# Reading the surface of YbeY with a nanobody

The surface we are looking at belongs to the endoribonuclease YbeY from Anaplasma. It is a patch of helices and loops with a short piece of strand, where a hydrophobic area lies beside a cluster of acidic side chains.

Here is the target: MPVEVSTIDRKWYRIIRKPKATSQEIVLFALRELKVDRYNPIVSVVLAHDALLLELNHKYRNINKPTNVLSFNYEALSHNCCLGEIFLSIDRLTYESKTLGVEVHAHFTHMLIHGVLHILGYDHEVPEDAQEMQALEIDLLSKRSIENPYLIQE

And here is the starting nanobody: EVQLVESGGGLVQAGGSLRLSCAASGRTFRIKSMGWFRQAPGKERTFVARINWAVGIPYYADSVKGRFTISRDNAKNTVYLQMNSLKPEDTAIYYCAAKTWVGLGGSYRYWGQGTQVTVSS

The two are predicted to dock like this:
């Protein structure tokens, strides 16, 4: 199984149904839809919390606050490569699901897809890049029957 | 440390075609995406096309959709821009640009010197 998932916070089991299996399924879906699954890339997912993401965000981005998802690319895409790692915060997931009024599974799916696109080299630092990445996110989410998350951004 | 070298520019009649190439060289690095921008006389540089290096999905400015095609050759660290149905308004200096996994995120950190494309009526 090329998607390896670990959790370091038991809250994930109360909030996401079968969080490891669900994470694996979502990440494999995204890789397959982007037609990179044929490379059998290794992706790691760490289901974590604000304390870890704050530490990582501070260490690698020099930002002293937690964030919902962080992604690290390790190797270029090639057969059996160690492609990268995605970290998620259960605390940000639950907080944002509540404040945005988005169903928790939908927000979780979006965060994972967002992370996969980052480890594949998409970003959103300038408008044209953001438009490209968001269009891919909308397309992938729609194939999972999840509404466009950017319609509620006003 | 990374050099981008464009080629393929020139003079062409309206309706004609040109193919631009951009080869990346220098120290070992990992490309995130590569693309093309253009600058017409007296105008700001504008986005034309880019291609994600891992996935290979292209992205185009509306003004060139259907006429231009971007492609890549990962083995040669080279990106191509096939320009068909050229119009006088496509006249510009075309710049190759690259993002890598090193340096400031989201920025096209490396730029070529540009190649002139002139489309005459």
């Amino acid at each position: 199984m090329p998607v390896e998932v670990s959790t370091i916070d038991r809250k994930w089991y109360r909030i996401i149904r079968k969080p490891k299996a669900t994470s694996q399924e979502i990440v494999l879906f995204a890789l397959r839809e982007l037609k990179v699954d044929r490379y059998n890339p290794i992706v790691s997912v760490v289901l974590a919390h604000d304390a870890l993401l704050l530490e990582l965000n501070h260490k690698y981005r020099n930002i002293n606050k937690p964030t919902n998802v962080l992604s690290f690319n390790y190797e270029a895409l090639s057969h059996n490569c160690c492609l990268g790692e995605i970290f998620l915060s259960i605390d940000r997931l639950t907080y944002e699901s509540k404040t945005l009024g988005v169903e928790v599974h939908a927000h979780f799916t979006h965060m994972l897809i967002h992370g996969v696109l980052h480890i594949l080299g998409y970003d959103h630092e300038v408008p044209e890049d953001a438009q490209e990445m968001q269009a891919l996110e909308i397309d992938l989410l729609s194939k999972r029957s999840i509404e466009n998350p950017y319609l509620i951004q006003e | 440390e990374v050099q981008l070298v464009e080629s393929g520019g020139g003079l062409v009649q309206a309706g004609g075609s040109l193919r631009l190439s951009c080869a990346a060289s220098g120290r070992t690095f990992r490309i995130k995406s590569m693309g093309w921008f253009r600058q017409a006389p007296g105008k700001e540089r504008t986005f034309v096309a880019r291609i994600n290096w891992a996935v290979g999905i292209p992205y185009y400015a509306d003004s060139v959709k259907g006429r231009f095609t971007i492609s890549r050759d990962n083995a040669k660290n080279t990106v191509y821009l096939q320009m068909n149905s050229l119009k006088p308004e496509d006249t510009a200096i075309y710049y190759c640009a690259a993002k890598t996994w090193v340096g400031l995120g989201g920025s096209y950190r490396y730029w070529g010197q540009g190649t002139q494309v002139t489309v005459s009526s």

Numbering runs sequentially along each chain, with no antibody scheme. Nothing was measured at the bench: every structure and every effect on binding was computed.

At the outset, the binder's K32, R50 and K99 formed salt bridges among the target's D123, D129 and E132. The tip of CDR2 rested on target leucines, and W101 in CDR3 lay against the target's N73, I119 and G121. Each variant was built on the best design so far, which we will call the baseline.

## 1. V55T

We begin in CDR2, where V55 rested against the target's L34 and L120. The swap to threonine was predicted to make the binder stickier, and it joined the baseline. T55 kept L120, left L34, and both touched and hydrogen-bonded to the target's Y122. Threonine offers a hydroxyl at about valine's size, which probably explains the gain.

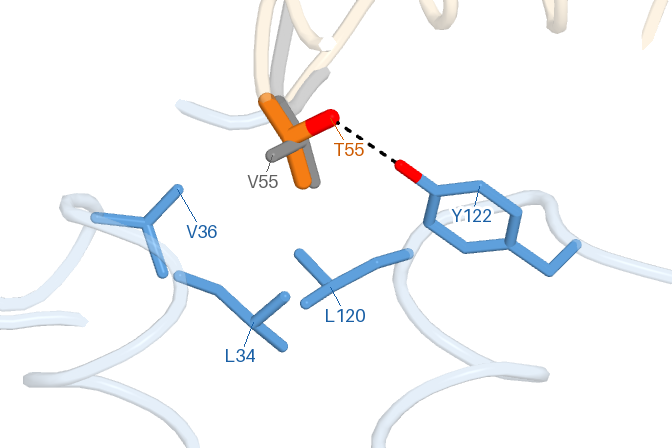
V55T, old side chain gray and new orange, with the target's L34, V36, L120 and Y122 in blue. Only one of the repeated predictions is pictured each time, with dashes for its possible hydrogen bonds; the text follows the consensus of the predictions, so the two can differ.

## 2. T55W

Tryptophan then replaced that threonine beside the target's L120 and Y122. This variant was modelled as associating far less readily than the baseline. No reliable binding arrangement emerged, perhaps because the bulky indole lacked room.

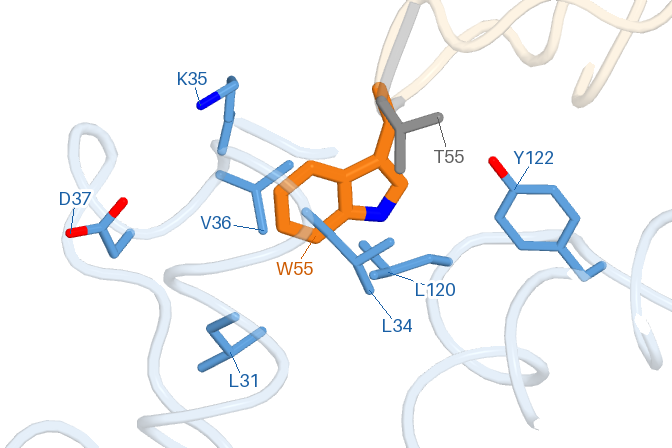
T55W laid onto the earlier pose, near the target's L34, V36, L120 and Y122.

## 3. T55M

Methionine put a flexible chain where T55 had bonded to the target's Y122. The swap was expected to make binding far weaker. The binder could not be placed with confidence, so flexibility apparently did not compensate for extra length.

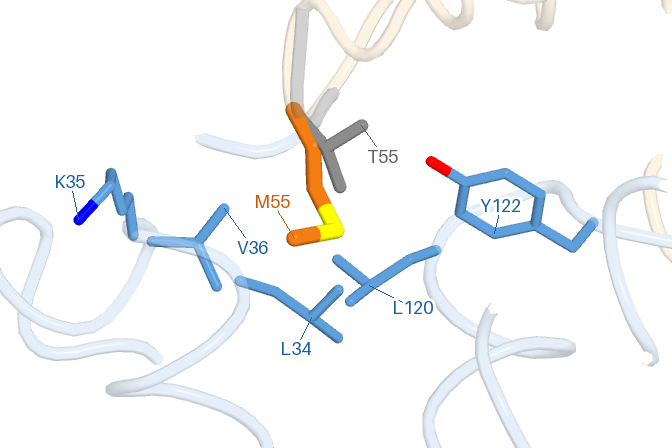
T55M overlaid on the earlier pose, with the target's L34, L120 and Y122.

## 4. I57S

Further along CDR2, serine replaced I57, which only brushed the target's L34, Y122, E132 and L136. The prediction put this variant far behind the baseline, with its position on the target uncertain. Isoleucine may have sheltered that largely hydrophobic spot or supported its own loop.

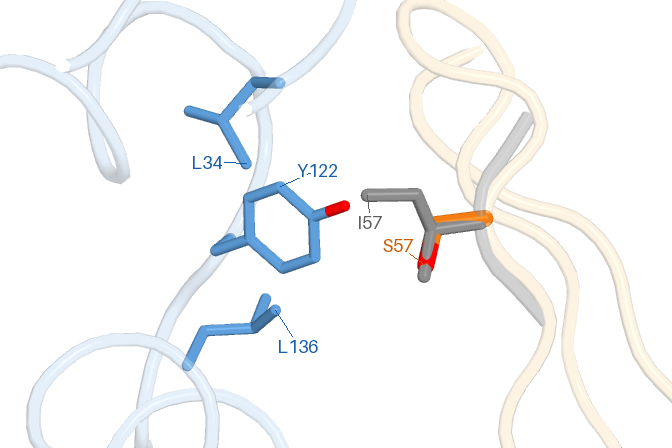
I57S beside the target's L34, Y122 and L136.

## 5. N52D

N52 in CDR2 hydrogen-bonded to the backbone of the target's L120 and leaned on Y122. With aspartate there, predicted affinity fell sharply, and no convincing complex formed. Aspartate matches asparagine's shape but cannot donate a hydrogen bond, and its charge probably suited this acidic surface poorly.

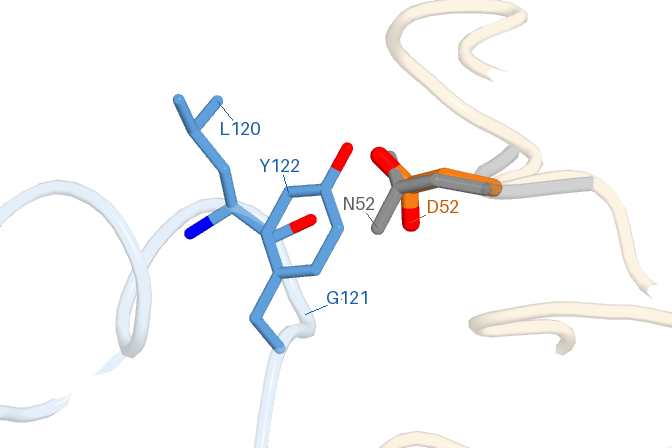
N52D set on the earlier pose, with the target's L120, G121 and Y122.

## 6. Y59D

Aspartate next replaced CDR2's Y59, which hydrogen-bonded to the target's Q131 and lay against Q131 and E132. As modelled, the binder badly underperformed the baseline and had no dependable placement. Removing the ring while setting a negative charge near E132 was the likely cost.

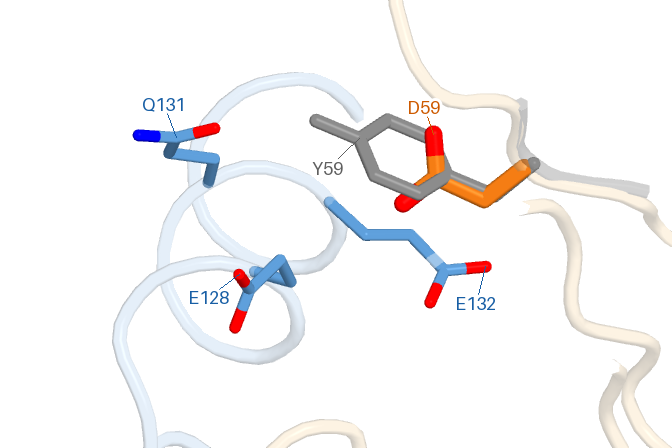
Y59D laid onto the earlier pose, near the target's E128, Q131 and E132.

## 7. R30Q/T55Y

Here glutamine replaced CDR1's R30, which hydrogen-bonded to the target's N73, and tyrosine replaced T55 beside the target's L120 and Y122. The pair was predicted to render the binder far less sticky, and the complex was left unresolved. Crowding at position 55 would fit the earlier variants, but R30Q may have contributed.

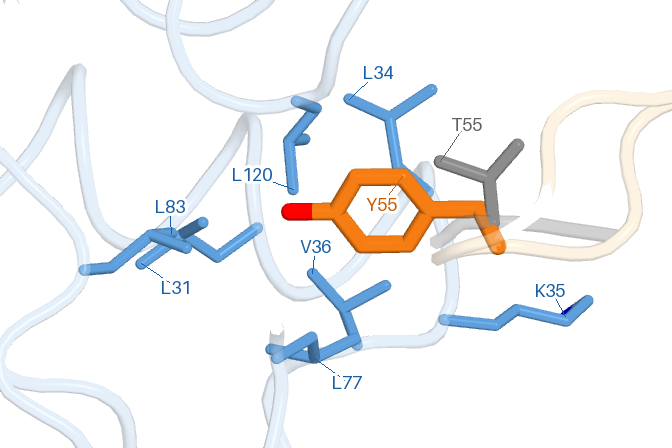
T55Y overlaid on the earlier pose, among the target's L34, V36, L77 and L120.

## 8. R50Q/Y59F

Both swaps fell in CDR2, where R50 formed salt bridges with the target's D129 and E132, and Y59 bonded to its Q131. The variant was computed to associate far less readily, with no trustworthy arrangement. Losing a positive charge among acids seemed a plausible cause, though this pair alone could not separate that from losing the hydroxyl.

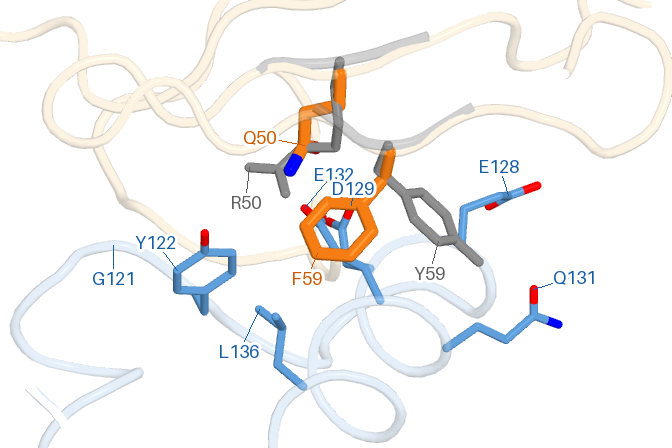
R50Q/Y59F set on the earlier pose, with the target's E128, D129, Q131 and E132.

## 9. N52M

Methionine took the place of N52, the partner of the target's L120 backbone. Binding was expected to become far weaker, and the binder's placement was unclear. Since charged and nonpolar replacements both fared poorly, the amide's hydrogen bond probably mattered.

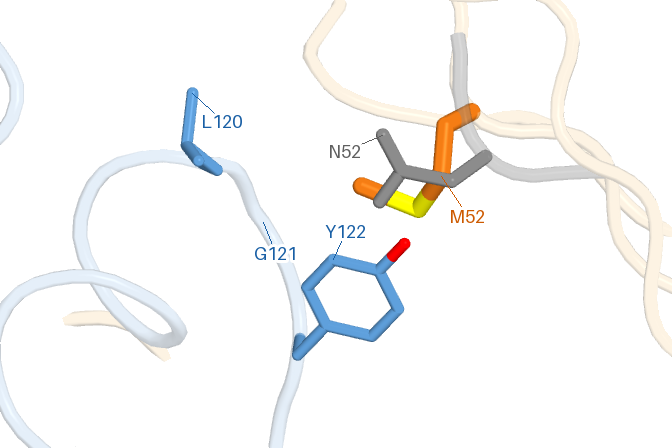
N52M beside the target's L120, G121 and Y122.

## 10. I57V

Valine trimmed one carbon from I57, which grazed the target's L34, Y122, E132 and L136. This variant was predicted to come out behind the baseline. V57 grazed only Y122 and E132; elsewhere, the binder's R30 met the target's E75, and Y59 stopped leaning on Q131. The penalty was milder than serine's, suggesting that hydrophobic bulk counted here.

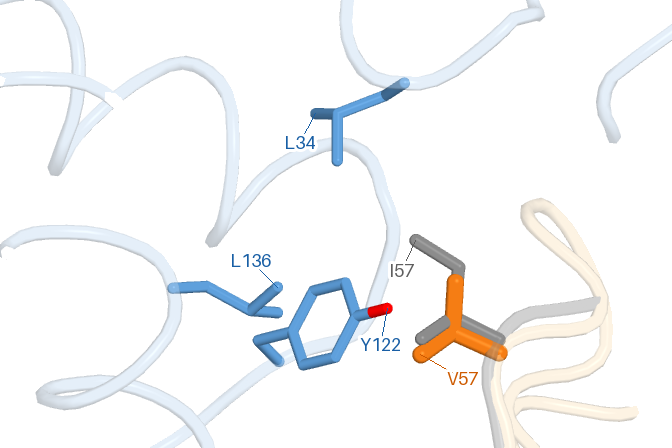
I57V with the target's L34, Y122 and L136.

## 11. L104R/R109Q

Now to CDR3, where neither L104 nor R109 touched the target consistently. With arginine and glutamine in their places, the variant gained predicted affinity and became the baseline. Neither new residue made lasting contact, while the binder's K32 lost its bridge to D123 and Y59 eased off Q131. The contacts did not explain the gain, and neither swap could be credited alone.

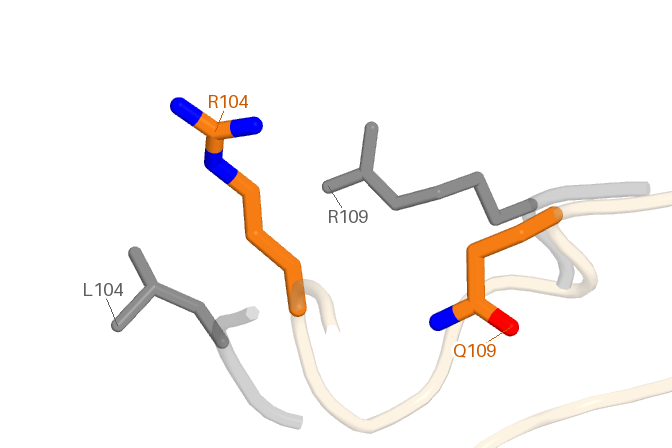
L104R/R109Q, with no target residue close enough to draw.

## 12. T55F

Phenylalanine replaced T55, still against the target's L120 and Y122. In the calculation, the binder greatly underperformed the baseline and found no credible fit. Once again, a large side chain appeared to exceed the available space.

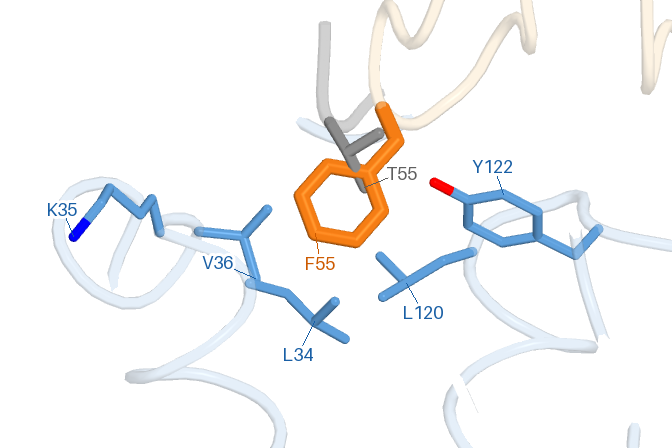
T55F near the target's L34, V36, L120 and Y122.

## 13. A54S

Serine added a hydroxyl to CDR2's A54, which nestled against the target's L77 and L120. The binder was predicted to be about as sticky as before, so alanine stayed. S54 touched the same leucines, apparently small enough to fit but gaining no polar partner.

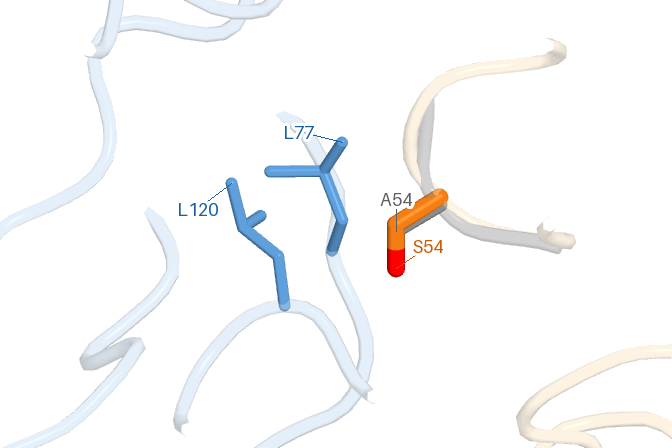
A54S beside the target's L77 and L120.

## 14. K99V/G105R

In CDR3, valine replaced K99, which bridged to the target's D123 and D129, and arginine replaced G105, which skimmed its E125. The modelled variant associated far less readily and could not be reliably positioned. Lost salt bridges may have been responsible, but so may the loss of a flexible glycine.

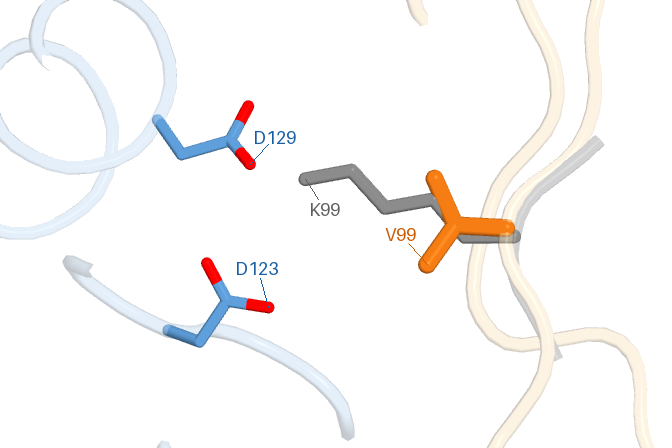
K99V with the target's D123 and D129.

## 15. Y59F

This time Y59F came alone, removing the hydroxyl from a residue that bonded to the target's Q131 and rested on E132. Binding was expected to be little different, and tyrosine was retained. F59 lay against both residues, and the binder's K32 regained its bridge to D123. The ring therefore seemed to matter more than the hydroxyl, which pointed toward R50Q in variant 8, although the baseline had since changed.

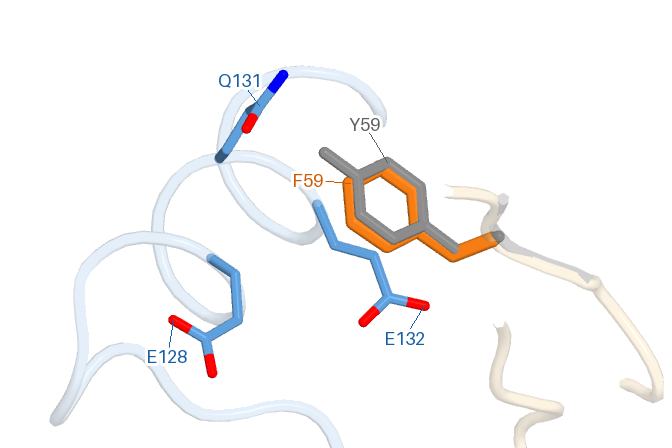
Y59F beside the target's E128, Q131 and E132.

## 16. F29M

In CDR1, methionine replaced F29, which made only glancing contact with the target's A76. The prediction placed this variant roughly level with the baseline, and the swap was not kept. M29 had no persistent contact, suggesting that this position contributed little to the interface.

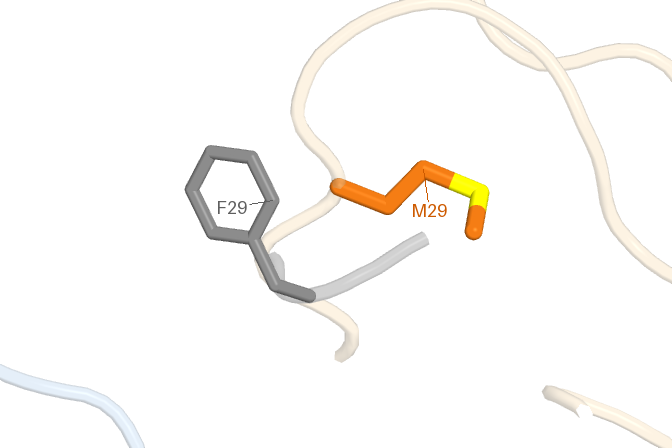
F29M, with no target residue near enough to show.

## 17. T100V

T100 in CDR3 had no regular contact with the target, and valine exchanged its hydroxyl for a methyl. The variant gained greatly in predicted affinity and became the baseline. V100 also made no steady contact. Elsewhere, the binder's K32 recovered its bridge to D123, Y59 settled against Q131 and R104 reached the target's F72, while W101 lost contact with L120. The effect was probably indirect, perhaps through the shape of CDR3.

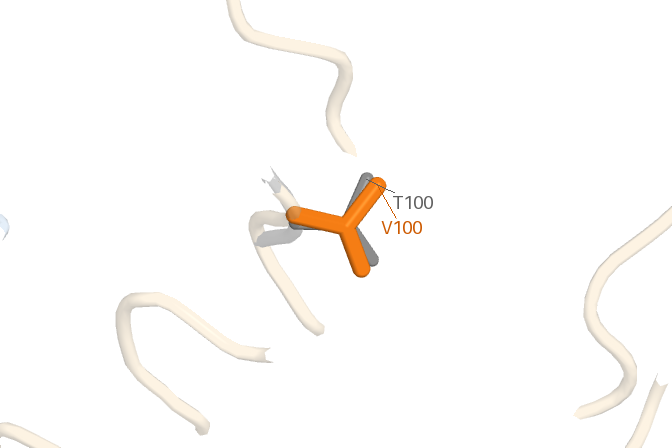
T100V, with no target residue within drawing distance.

## 18. T55W

On this baseline, tryptophan again replaced T55 beside the target's L120 and Y122. The swap was predicted to leave the binder far less sticky, without a well-defined complex. The CDR3 changes had apparently made no extra room at position 55.

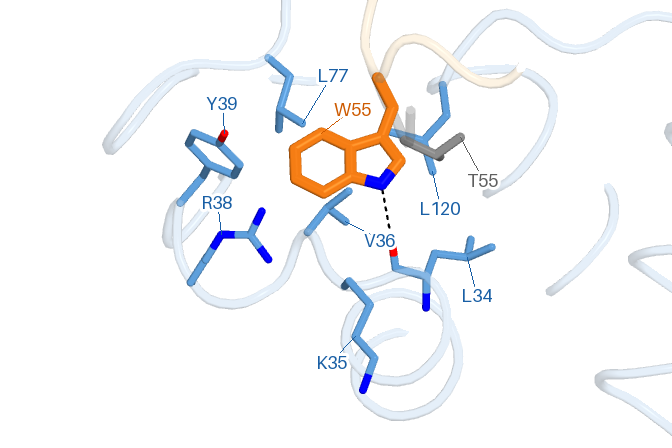
T55W among the target's L34, V36, Y39, L77 and L120.

## What this target wants from a binder

The best design overall carried V55T/T100V/L104R/R109Q. It was predicted to bind far better than the start, with a confidently modelled interface.

Here is its sequence: EVQLVESGGGLVQAGGSLRLSCAASGRTFRIKSMGWFRQAPGKERTFVARINWATGIPYYADSVKGRFTISRDNAKNTVYLQMNSLKPEDTAIYYCAAKVWVGRGGSYQYWGQGTQVTVSS

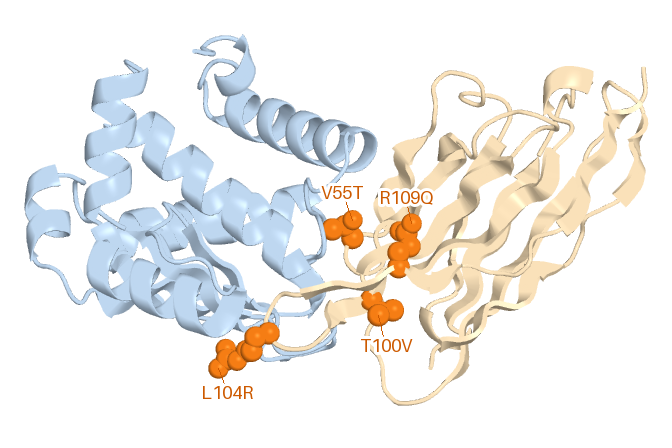
The whole final complex, target pale blue and binder pale orange, with the side chains changed by V55T/T100V/L104R/R109Q as orange spheres.

The predictions favored positive charge facing the target's D123, D129 and E132, supplied by the binder's R50, K99 and, less consistently, K32, although none was swapped alone. Around the target's L120 and Y122, they favored an amide at binder position 52, a small residue at 54, threonine at 55 and isoleucine at 57. Position 59 did well with either tyrosine or phenylalanine against the target's Q131 and E132.

The binder's R30 and W101 held the area around the target's N73, and R104 ended up against its Y60 and F72. Valine was favored at position 100 despite making no steady contact itself.

The changes to avoid, by these predictions, were large side chains at 55, smaller ones at 57, loss of the amide at 52, aspartate at 59 and probably removal of the positive charges at 50 and 99.